# An Antibody on a Mixed-Charge Patch of a Cupin Domain

## The site and the starting reference

The target is a Cupin 2 conserved barrel domain protein from Betaproteobacteria, and the sequence used may be one domain of it. The patch facing the antibody poses a mixed problem. Lysines K51, K98 and K116 lie among acids E101, E117 and E147, with the aromatic residues F96, W118 and Y120 and the small T99 and G100 between them. A binder must match charges of both signs and still pack closely. Every structure and every effect on binding described here was computed, not measured.

Target sequence: MTLLKFFLIAFVLVLPQHGHADDSRKHYYTDIPGIEANVLIKTTTSWNGAKLPSYGEGQPEITIIRYRFAPGASIPMHMHPVINAGVLLQGELHIFTKTGEKISLKAGEPLVELFKEWHYGSNPGVEPVDLIVVYAGTVGTPLTIREK

Starting antibody, heavy and light variable domains: VH: EVQLQESGPSLVKPSQTLSLTCSVTGDSVAENVWSWIRKFPGNKLEYMGYIRPDGDTYYHPSLKSRISITRDTSKNQHYLQLSSVTTEDTATYYCANLANGYWGEGTLVTVSA VL: DIVLTQSPATLSVTPGDSVSLSCRASQSVDSKLHWYQQKSHESPRLLIKYVDKLHSGIPSRFSGSGSGTDFTLSINSVETEDFGMYFCQQTSSDPLTFGGGTKLEIK

Predicted starting complex, target first:
């Protein structure tokens, strides 16, 4: 294993491109002793692969909500007209699109939620779901639109 | 490998109930969304409805008074019932998992006196 | 209901030609537009999800583009196995709807 990596990389390393690889580390402060950073997600798409929109115009309005869902609780069919992302702190959360695309989140996992796409969620487990969601909205735009 | 297979009568008389079975292998009926779609003569596709993992259903509004989609998770099957059929219900009927692009082979159902 | 209008209704080509098939929506479907192929006596085959996301196992000669109301399926260098019906589908609004189809046939 080590031999293969050595053989592939050895002659590229001799070239003078070698201090600049760390510019990304300065963005995360991982060049500073005592600081750790772990990128949980970096994406241009929601979790199902649909492309996120451009950032809108108007006065930004950020809302951060901490949700708790009892075991067996369900969120009805809804959609978000704003970009939103979150991290699951506890439990297991299942999210489905209308066509049945599914994500199952476990504690510690990030979510880039669907934009203007109908979906519903449930807590299928025996623990409460504890979830933080950040909504990057615009003043006057609702965070959630429920299907009736 | 996921496979879907429709089964049921190929001929149904007007006013009767059309009943079809979708048998699924390689995936769980209990854990996914399962849809019914029909293709009319002339190649028009119509989405009919679905059943969710929690058992909730959606039905096309034009069919809502006479459609039922159900499942038996122990048999890994889901079902379509369409009551009070007319000759306009003559179509090829497909079961599908739209999320993953799995479709059954389809079954032609003719509604005729 | 969202109406998807596909054009042309029929497209006659020689293998090796490159073609584009149009799908127009009666209102915005954002990026929730998908493409299917259906050959004679076969079930529909998913080609592309969300405008441009090629489904697993689909040849790279298929591609999609567009947004909002206007969408295109492109086939670069048509092969003999590509002849058949092509449908667009939207999942933006209930009821889910399909286009009327484009028949791709040999010239």
């Amino acid at each position: 294993m080590t031999l293969l990596k050595f053989f592939l990389i050895a002659f590229v390393l001799v070239l003078p491109q070698h201090g600049h690889a760390d510019d990304s580390r300065k963005h995360y402060y991982t060049d500073i002793p005592g600081i750790e950073a772990n990128v949980l997600i970096k994406t241009t798409t929601s979790w199902n692969g649909a492309k996120l929109p451009s950032y809108g115009e108007g006065q930004p309005e950020i809302t951060i909500i901490r949700y708790r869902f009892a075991p067996g609780a369900s969120i009805p069919m809804h959609m978000h007209p704003v970009i939103n992302a979150g991290v699951l702190l506890q439990g297991e959360l299942h999210i489905f699109t209308k066509t049945g695309e599914k994500i199952s989140l476990k504690a510690g996992e990030p979510l880039v939620e669907l934009f203007k796409e109908w979906h519903y969620g449930s807590n299928p487990g025996v623990e409460p779901v504890d979830l933080i969601v950040v909504y990057a909205g615009t003043v006057g735009t609702p965070l959630t639109i429920r299907e009736k | 490998e996921v496979q879907l297979q429709e089964s049921g009568p190929s001929l149904v008389k007007p006013s009767q109930t059309l009943s079809l079975t979708c048998s699924v292998t390689g995936d769980s009926v209990a854990e996914n969304v399962w849809s019914w779609i029909r293709k009319f003569p002339g190649n028009k596709l119509e989405y009919m409805g679905y059943i969710r993992p929690d058992g909730d259903t959606y039905y096309h509004p034009s069919l809502k008074s006479r459609i039922s989609i159900t499942r038996d998770t122990s048999k890994n099957q889901h079902y379509l019932q369409l009551s009070s059929v007319t000759t306009e219900d003559t179509a090829t009927y497909y079961c599908a998992n739209l999320a993953n692009g799995y479709w059954g082979e389809g079954t032609l159902v003719t509604v005729s006196a | 209901d969202i109406v998807l209008t596909q054009s042309p209704a029929t497209l006659s080509v020689t293998p090796g030609d490159s073609v584009s098939l149009s799908c127009r929506a009666s209102q915005s479907v954002d990026s929730k537009l998908h493409w299917y192929q259906q050959k004679s006596h076969e079930s529909p085959r998913l080609l592309i999800k969300y405008v441009d996301k090629l489904h697993s196992g689909i040849p790279s000669r298929f591609s999609g583009s567009g947004s909002g109301t206007d969408f295109t399926l492109s086939i670069n260098s048509v092969e003999t196995e590509d002849f058949g019906m092509y449908f667009c589908q939207q999942t933006s609004s209930d009821p889910l709807t399909f286009g009327g189809g484009t028949k791709l046939e040999i010239k």

Binder residues carry the prefix H: or L:, and target residues carry none. Numbering is sequential along each chain, not an antibody scheme.

In the starting reference, H:V33, H:L98 and H:A99 lay against the T99–E101 stretch, while H:R52 and H:P53 covered Y120 and F96. On the light chain, L:Y50 hydrogen-bonded to N48, E101 and E117, L:K49 paired with E101, and L:D94 paired with K98.

## CDR-H2 and the light-chain loops

The first variant combined H:P53L, L:S31A, L:S92E and L:D94K. It fell far behind the reference in the prediction, and the reference was kept. The model gave no trustworthy placement, so only the old contacts can be read. L:D94 had paired with K98, although it also sat near the like-charged E147. Lysine there would set positive against positive, a plausible part of the loss, but the four replacements were not separated.

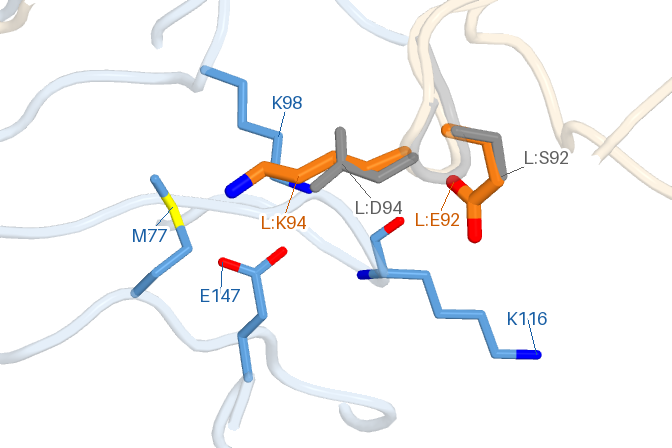
Close-up of L:D94K and L:S92E laid onto the earlier pose, old side chains gray, new ones orange, and target residues M77, K98, K116 and E147 blue. Here and below, any dashes link polar atoms that lie close in one sampled model; the text follows the consensus of the predictions, so the two can differ.

The next variant carried H:R52S, H:P53F, L:S31L and L:Y50F. Its predicted affinity fell sharply, so the reference again stood. Here too the new arrangement could not be modelled reliably. L:Y50 had bonded to N48, E101 and E117, and phenylalanine has no hydroxyl with which to do so. That may have contributed, alongside the loss of H:R52 from Y120 or the changes at the other two positions.

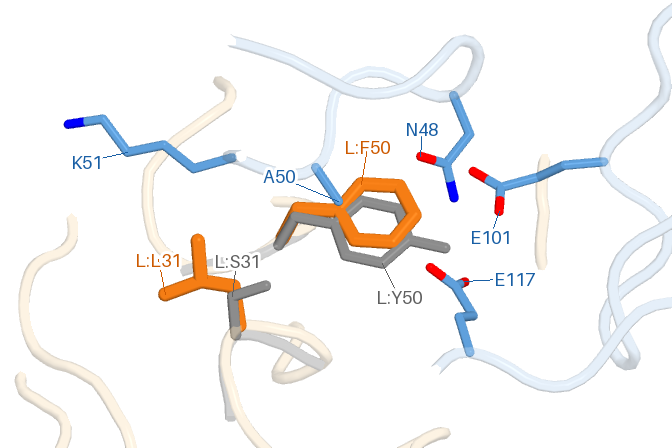
Close-up of L:Y50F and L:S31L laid onto the earlier pose, near target residues N48, A50, K51, E101 and E117.

## CDR-H1 and CDR-L1

H:E31Y was tested alone. The variant was expected to be a weaker binder, and H:E31 stayed. The glutamate had only grazed F96 and K102, and the tyrosine's position was uncertain. Giving up a negative charge near K102 is one possible reason.

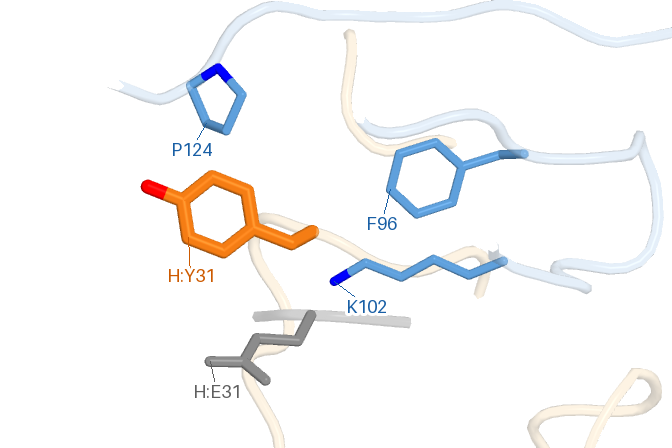
Close-up of H:E31Y near target residues F96, K102 and P124.

L:K32H was also a single replacement. The predicted effect was positive, and this variant became the reference. The lysine side chain had bonded to the backbone of K116 and packed against E117. Histidine kept both contacts and added a bond to the backbone of F115. It also usually carries less positive charge than lysine, which may suit a position beside K116.

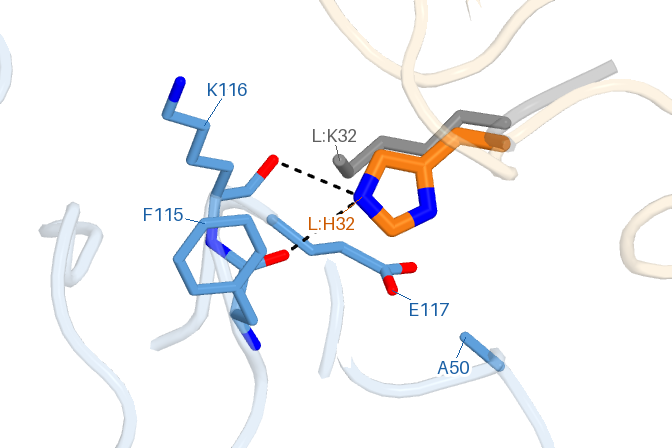
Close-up of L:K32H near target residues A50, F115, K116 and E117.

With histidine in place, a variant joined L:D30Y, L:H32Y, L:K53T and L:H55F. It came out behind in the prediction and was dropped. L:Y30 gained packing on F115 and K116 and a hydrogen bond to K116. L:Y32 touched more residues than histidine had, but its side chain kept only the bond to the F115 backbone. Losing the bond at K116 may have outweighed the added packing. L:K53T gave up a slight contact with G49, and L:55 touched nothing before or after.

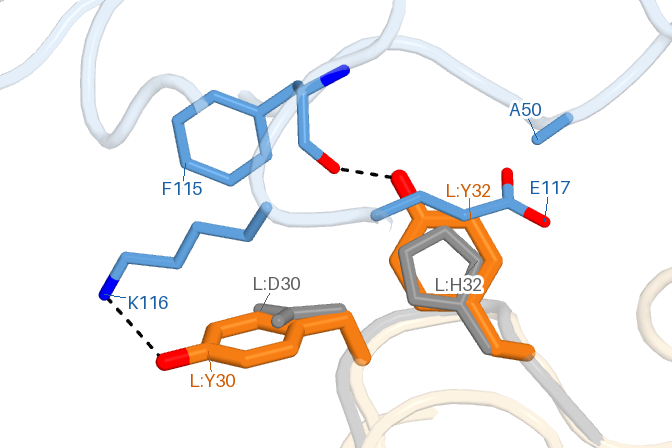
Close-up of L:H32Y and L:D30Y near target residues A50, F115, K116 and E117.

## The heavy-chain face over F96, T99 and Y120

H:R52Y replaced the arginine that lay against Y120. Predicted affinity dropped by a large margin, and arginine was retained. No dependable pose emerged for the tyrosine. A bulky, rigid ring may be harder to fit here than a flexible chain.

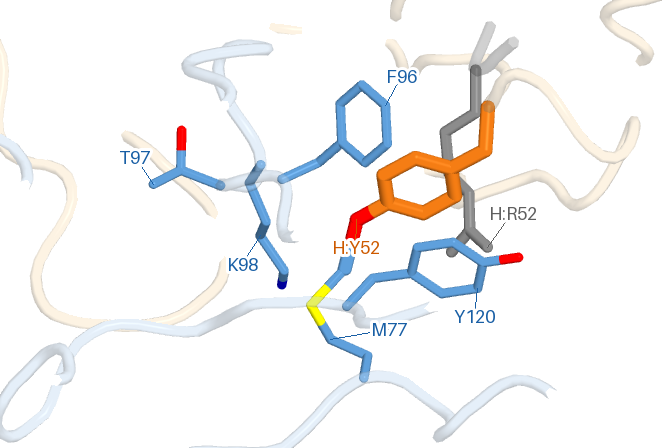
Close-up of H:R52Y near target residues M77, F96, T97, K98 and Y120.

H:V33I was paired with L:S31T. The prediction put this variant level with the reference, which was therefore left unchanged. Isoleucine still packed on G100 but exchanged T99 for F96, while L:T31 kept the serine's light touch on A50 and K51. Elsewhere L:L96 gained packing on K98 and L:Y50 lost it on G49. Similar size and greasiness at H:33 fit the even result.

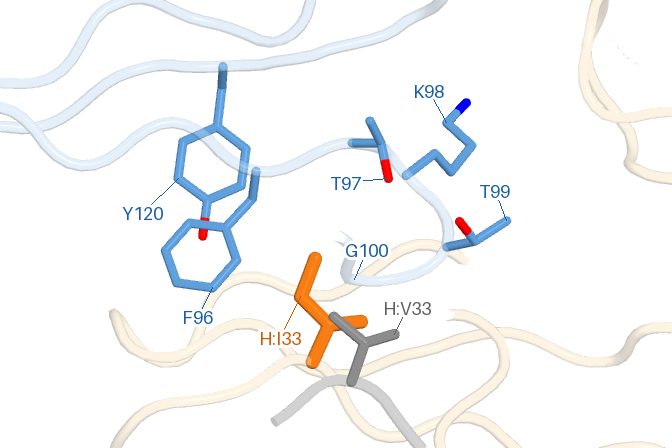
Close-up of H:V33I near target residues F96, T97, K98, T99, G100 and Y120.

H:V33T came together with L:D52E. The variant was predicted to bind more strongly and became the reference. Threonine packed on T99 and G100 just as valine had. L:D52 had formed a salt bridge with K51, whereas L:E52 only brushed that lysine, and L:H32 lost its bond to the F115 backbone. These contacts do not explain the gain, and neither replacement can claim it alone.

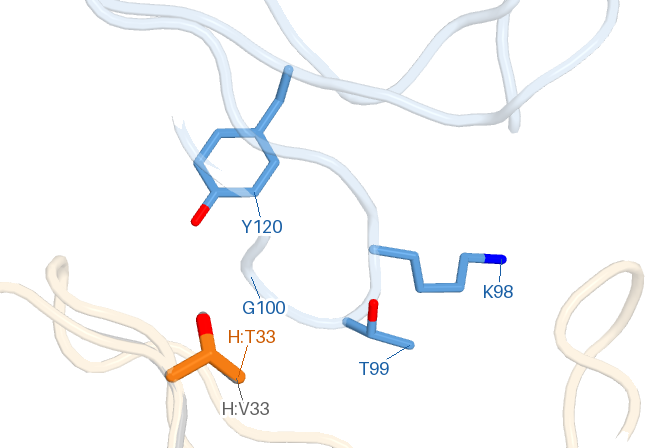
Close-up of H:V33T, with the old binder laid onto the new pose, near target residues K98, T99, G100 and Y120.

## The tyrosine and threonine of the light chain

The following variant held H:G26E, H:Y50F, L:Y50F and L:T91V. It was expected to be a much weaker binder, and the reference remained in place. H:26 made no steady contact either way, H:F50 still packed on K98, and L:V91 still packed on T99. L:F50 lost all three hydrogen bonds, to N48, E101 and E117, though it kept much of its packing. Those lost bonds are the likeliest cause, but H:T33 also came away from T99, and the replacements were not tested apart.

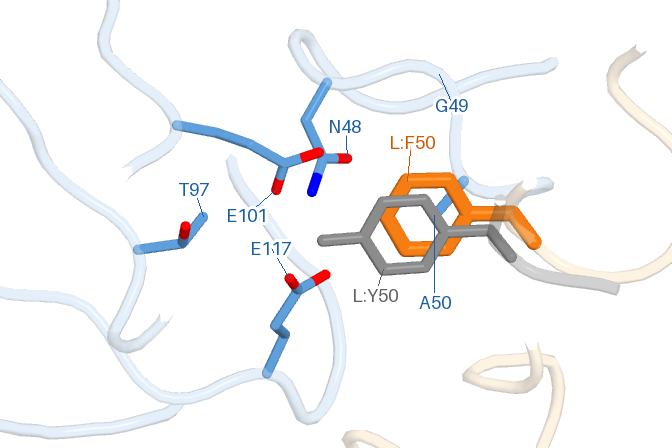
Close-up of L:Y50F near target residues N48, G49, A50, T97, E101 and E117.

L:T91I stood alone. It came out ahead in the prediction and was carried forward. Isoleucine touched T99 more lightly than threonine had and just reached E117, while L:H32 regained its bond to the F115 backbone. The direct contacts are too slight to account for the gain.

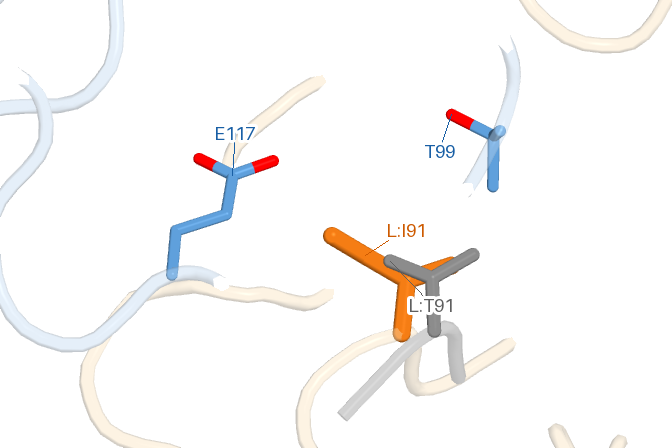
Close-up of L:T91I near target residues T99 and E117.

## Y120, K98 and the edge of CDR-L1

H:R52I tested a greasy side chain against Y120. The predicted effect was negligible, so arginine stayed. Isoleucine packed on Y120 as arginine had, which suggests that this contact does not depend on charge. Around it, the backbone of H:E31 and H:N32 gained hydrogen bonds to K102, and H:Y58 packed on K98. In exchange, L:Y50 lost its bond to E101, the backbone of L:S92 its bond to W118, and L:D94 its packing on K98.

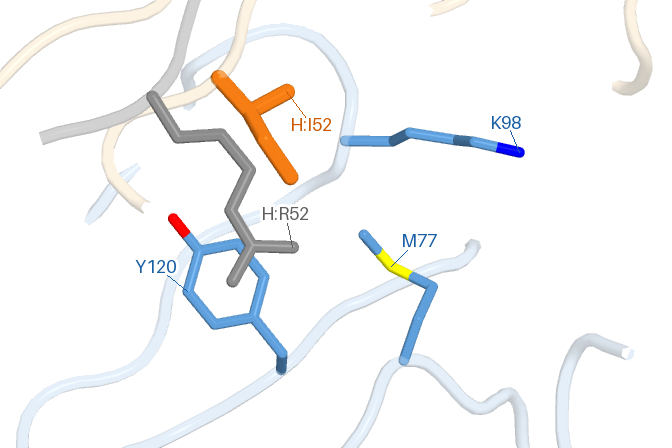
Close-up of H:R52I near target residues M77, K98 and Y120.

H:R52I then appeared with H:P53A, L:D94K and L:L96I. Predicted binding was far weaker, and the variant was discarded. Its contacts could not be placed with confidence. Because H:R52I alone had been neutral, suspicion falls on the other three or on the combination. L:D94K would trade a salt bridge with K98 for repulsion, whereas H:P53 and L:L96 had made only light contacts.

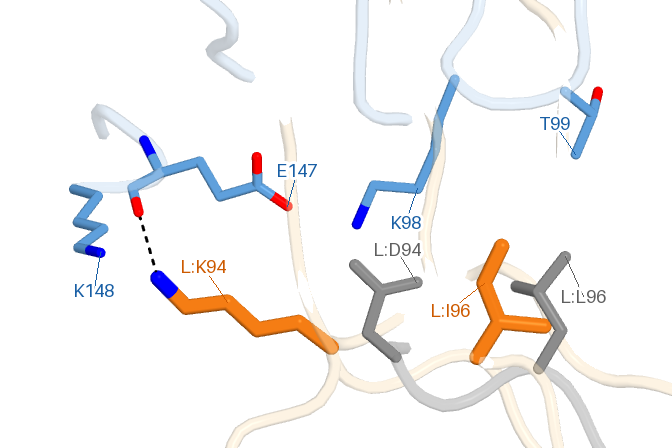
Close-up of L:D94K and L:L96I near target residues K98, T99, E147 and K148.

L:D30Y was tried by itself. The prediction showed no meaningful change, and aspartate was kept. Tyrosine packed on K116 and bonded to it, where aspartate had barely reached. L:Y50 also gained packing on G49, and L:I91 on E117. But L:H32 no longer packed on K116, and the L:S92 backbone lost its bond to W118, so gains and losses may have cancelled.

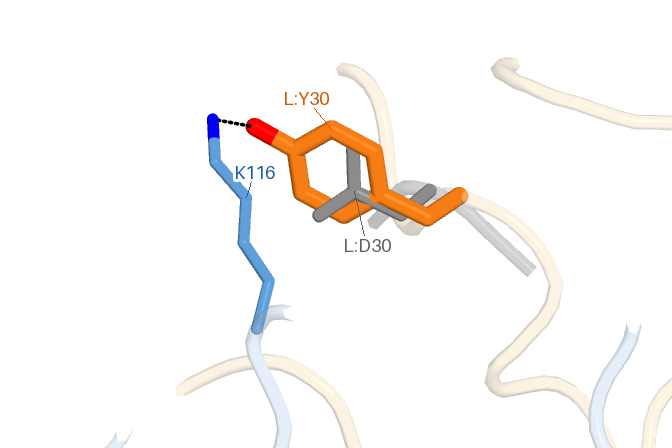
Close-up of L:D30Y near target residue K116.

## The CDR-H3 tip and the light-chain contacts

H:A99K placed a long, charged side chain at the CDR-H3 tip. Predicted affinity fell steeply, and alanine stayed. Both residues packed on G100 and E101, so the contacts do not show the cause. Lysine's opposite charge to E101 brought no predicted benefit; its bulk may be the problem.

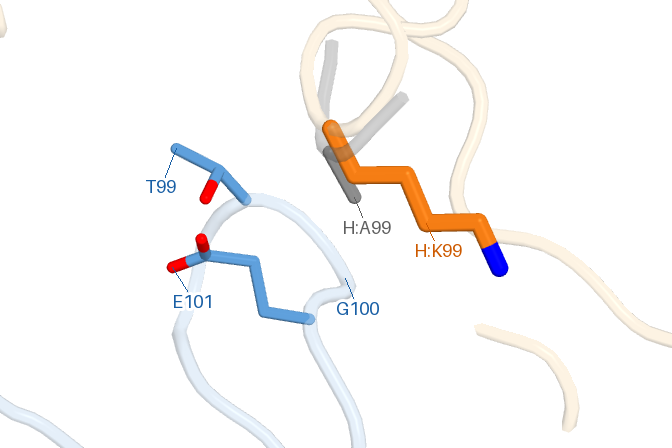
Close-up of H:A99K near target residues T99, G100 and E101.

H:R52L was joined to L:Y50H. This variant was predicted to bind less well, and the reference held. H:L52 kept its packing on Y120 and added K98. L:H50 kept hydrogen bonds to N48 and E101 but lost every contact with E117, the more likely weakness, though the pair was not split.

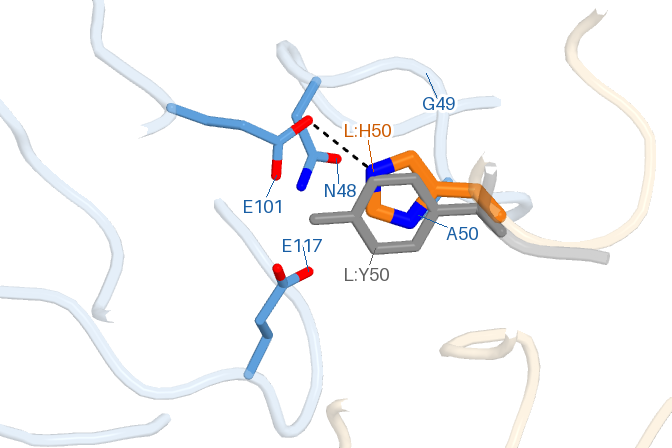
Close-up of L:Y50H near target residues N48, G49, A50, E101 and E117.

A further variant combined L:D30Y, L:H32K, L:K53T and L:I91T. The predicted effect was negative, so none was kept. L:K32 retained the backbone bonds to F115 and K116 but not the packing on K116. L:T53 lost the bond to the N48 backbone, while L:T91 packed on T99 again. Since L:D30Y alone had been neutral, the other three are likelier sources of the loss, perhaps including lysine's charge beside K116.

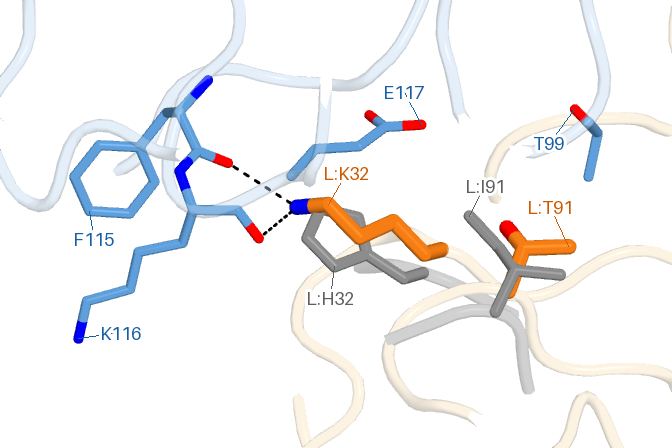
Close-up of L:H32K and L:I91T near target residues T99, F115, K116 and E117.

The last variant brought together H:D56I, L:D30E, L:D94Y and L:P95V. It was predicted to be a stronger binder and became the reference. L:E30 formed a salt bridge with K116 and packed on F115 and K116. L:Y94 gave up the salt bridge with K98 but packed on K98, W118 and E147, and its backbone bonded to K98. Removing a negative charge near E147 may have helped. H:56 and L:95 made no steady contact before or after, and the four effects remain unseparated.

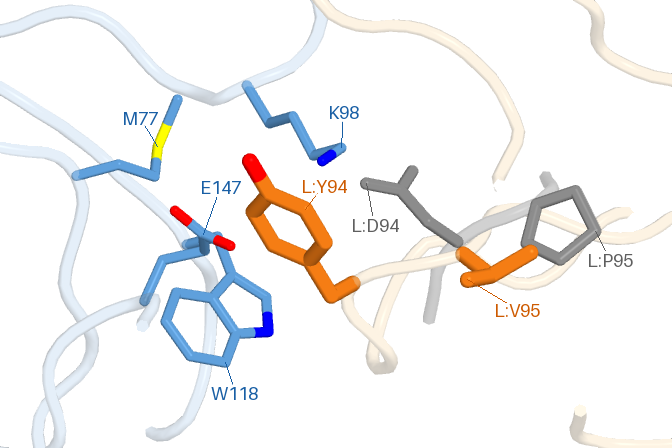
Close-up of L:D94Y and L:P95V near target residues M77, K98, W118 and E147.

## The final design

That last variant is the overall best. It is predicted to bind far better than the starting antibody, with a confidently modelled interface, and differs from it by H:V33T, H:D56I, L:D30E, L:K32H, L:D52E, L:T91I, L:D94Y and L:P95V.

Final antibody, heavy and light variable domains: VH: EVQLQESGPSLVKPSQTLSLTCSVTGDSVAENTWSWIRKFPGNKLEYMGYIRPDGITYYHPSLKSRISITRDTSKNQHYLQLSSVTTEDTATYYCANLANGYWGEGTLVTVSA VL: DIVLTQSPATLSVTPGDSVSLSCRASQSVESHLHWYQQKSHESPRLLIKYVEKLHSGIPSRFSGSGSGTDFTLSINSVETEDFGMYFCQQISSYVLTFGGGTKLEIK

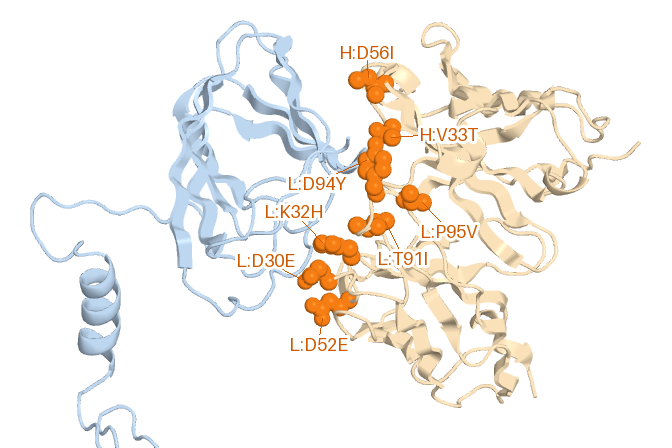
The whole final complex, target pale blue and binder pale orange, with side chains that differ from the start shown as orange spheres.

## What this target wants from a binder

The predictions favor a light chain that answers the charged loops precisely. L:50 should be tyrosine, bonding to N48, E101 and E117; phenylalanine and histidine appeared only in weaker combinations. L:32 favors histidine, which bonds to the backbone of F115 and K116. At L:30, glutamate can pair with K116, though its gain came in company, and tyrosine was merely neutral. L:94 accepts aspartate or, in the best design, tyrosine against K98, W118 and E147; lysine is best avoided, since both combinations containing it fared far worse. Isoleucine is favored at L:91, for reasons the contacts leave unclear.

On the heavy chain, H:99 should stay small beside G100 and E101. H:52 needs a side chain that can lie against Y120: arginine and isoleucine served equally, and tyrosine did not. H:33 suits a compact residue near T99, with threonine in the best design. Keeping H:E31 near K102 is also favored, as is keeping H:P53, though its replacements were never tested alone. Above all, the predictions warn against adding positive charge beside the target's lysines and against giving up hydrogen bonds for packing alone.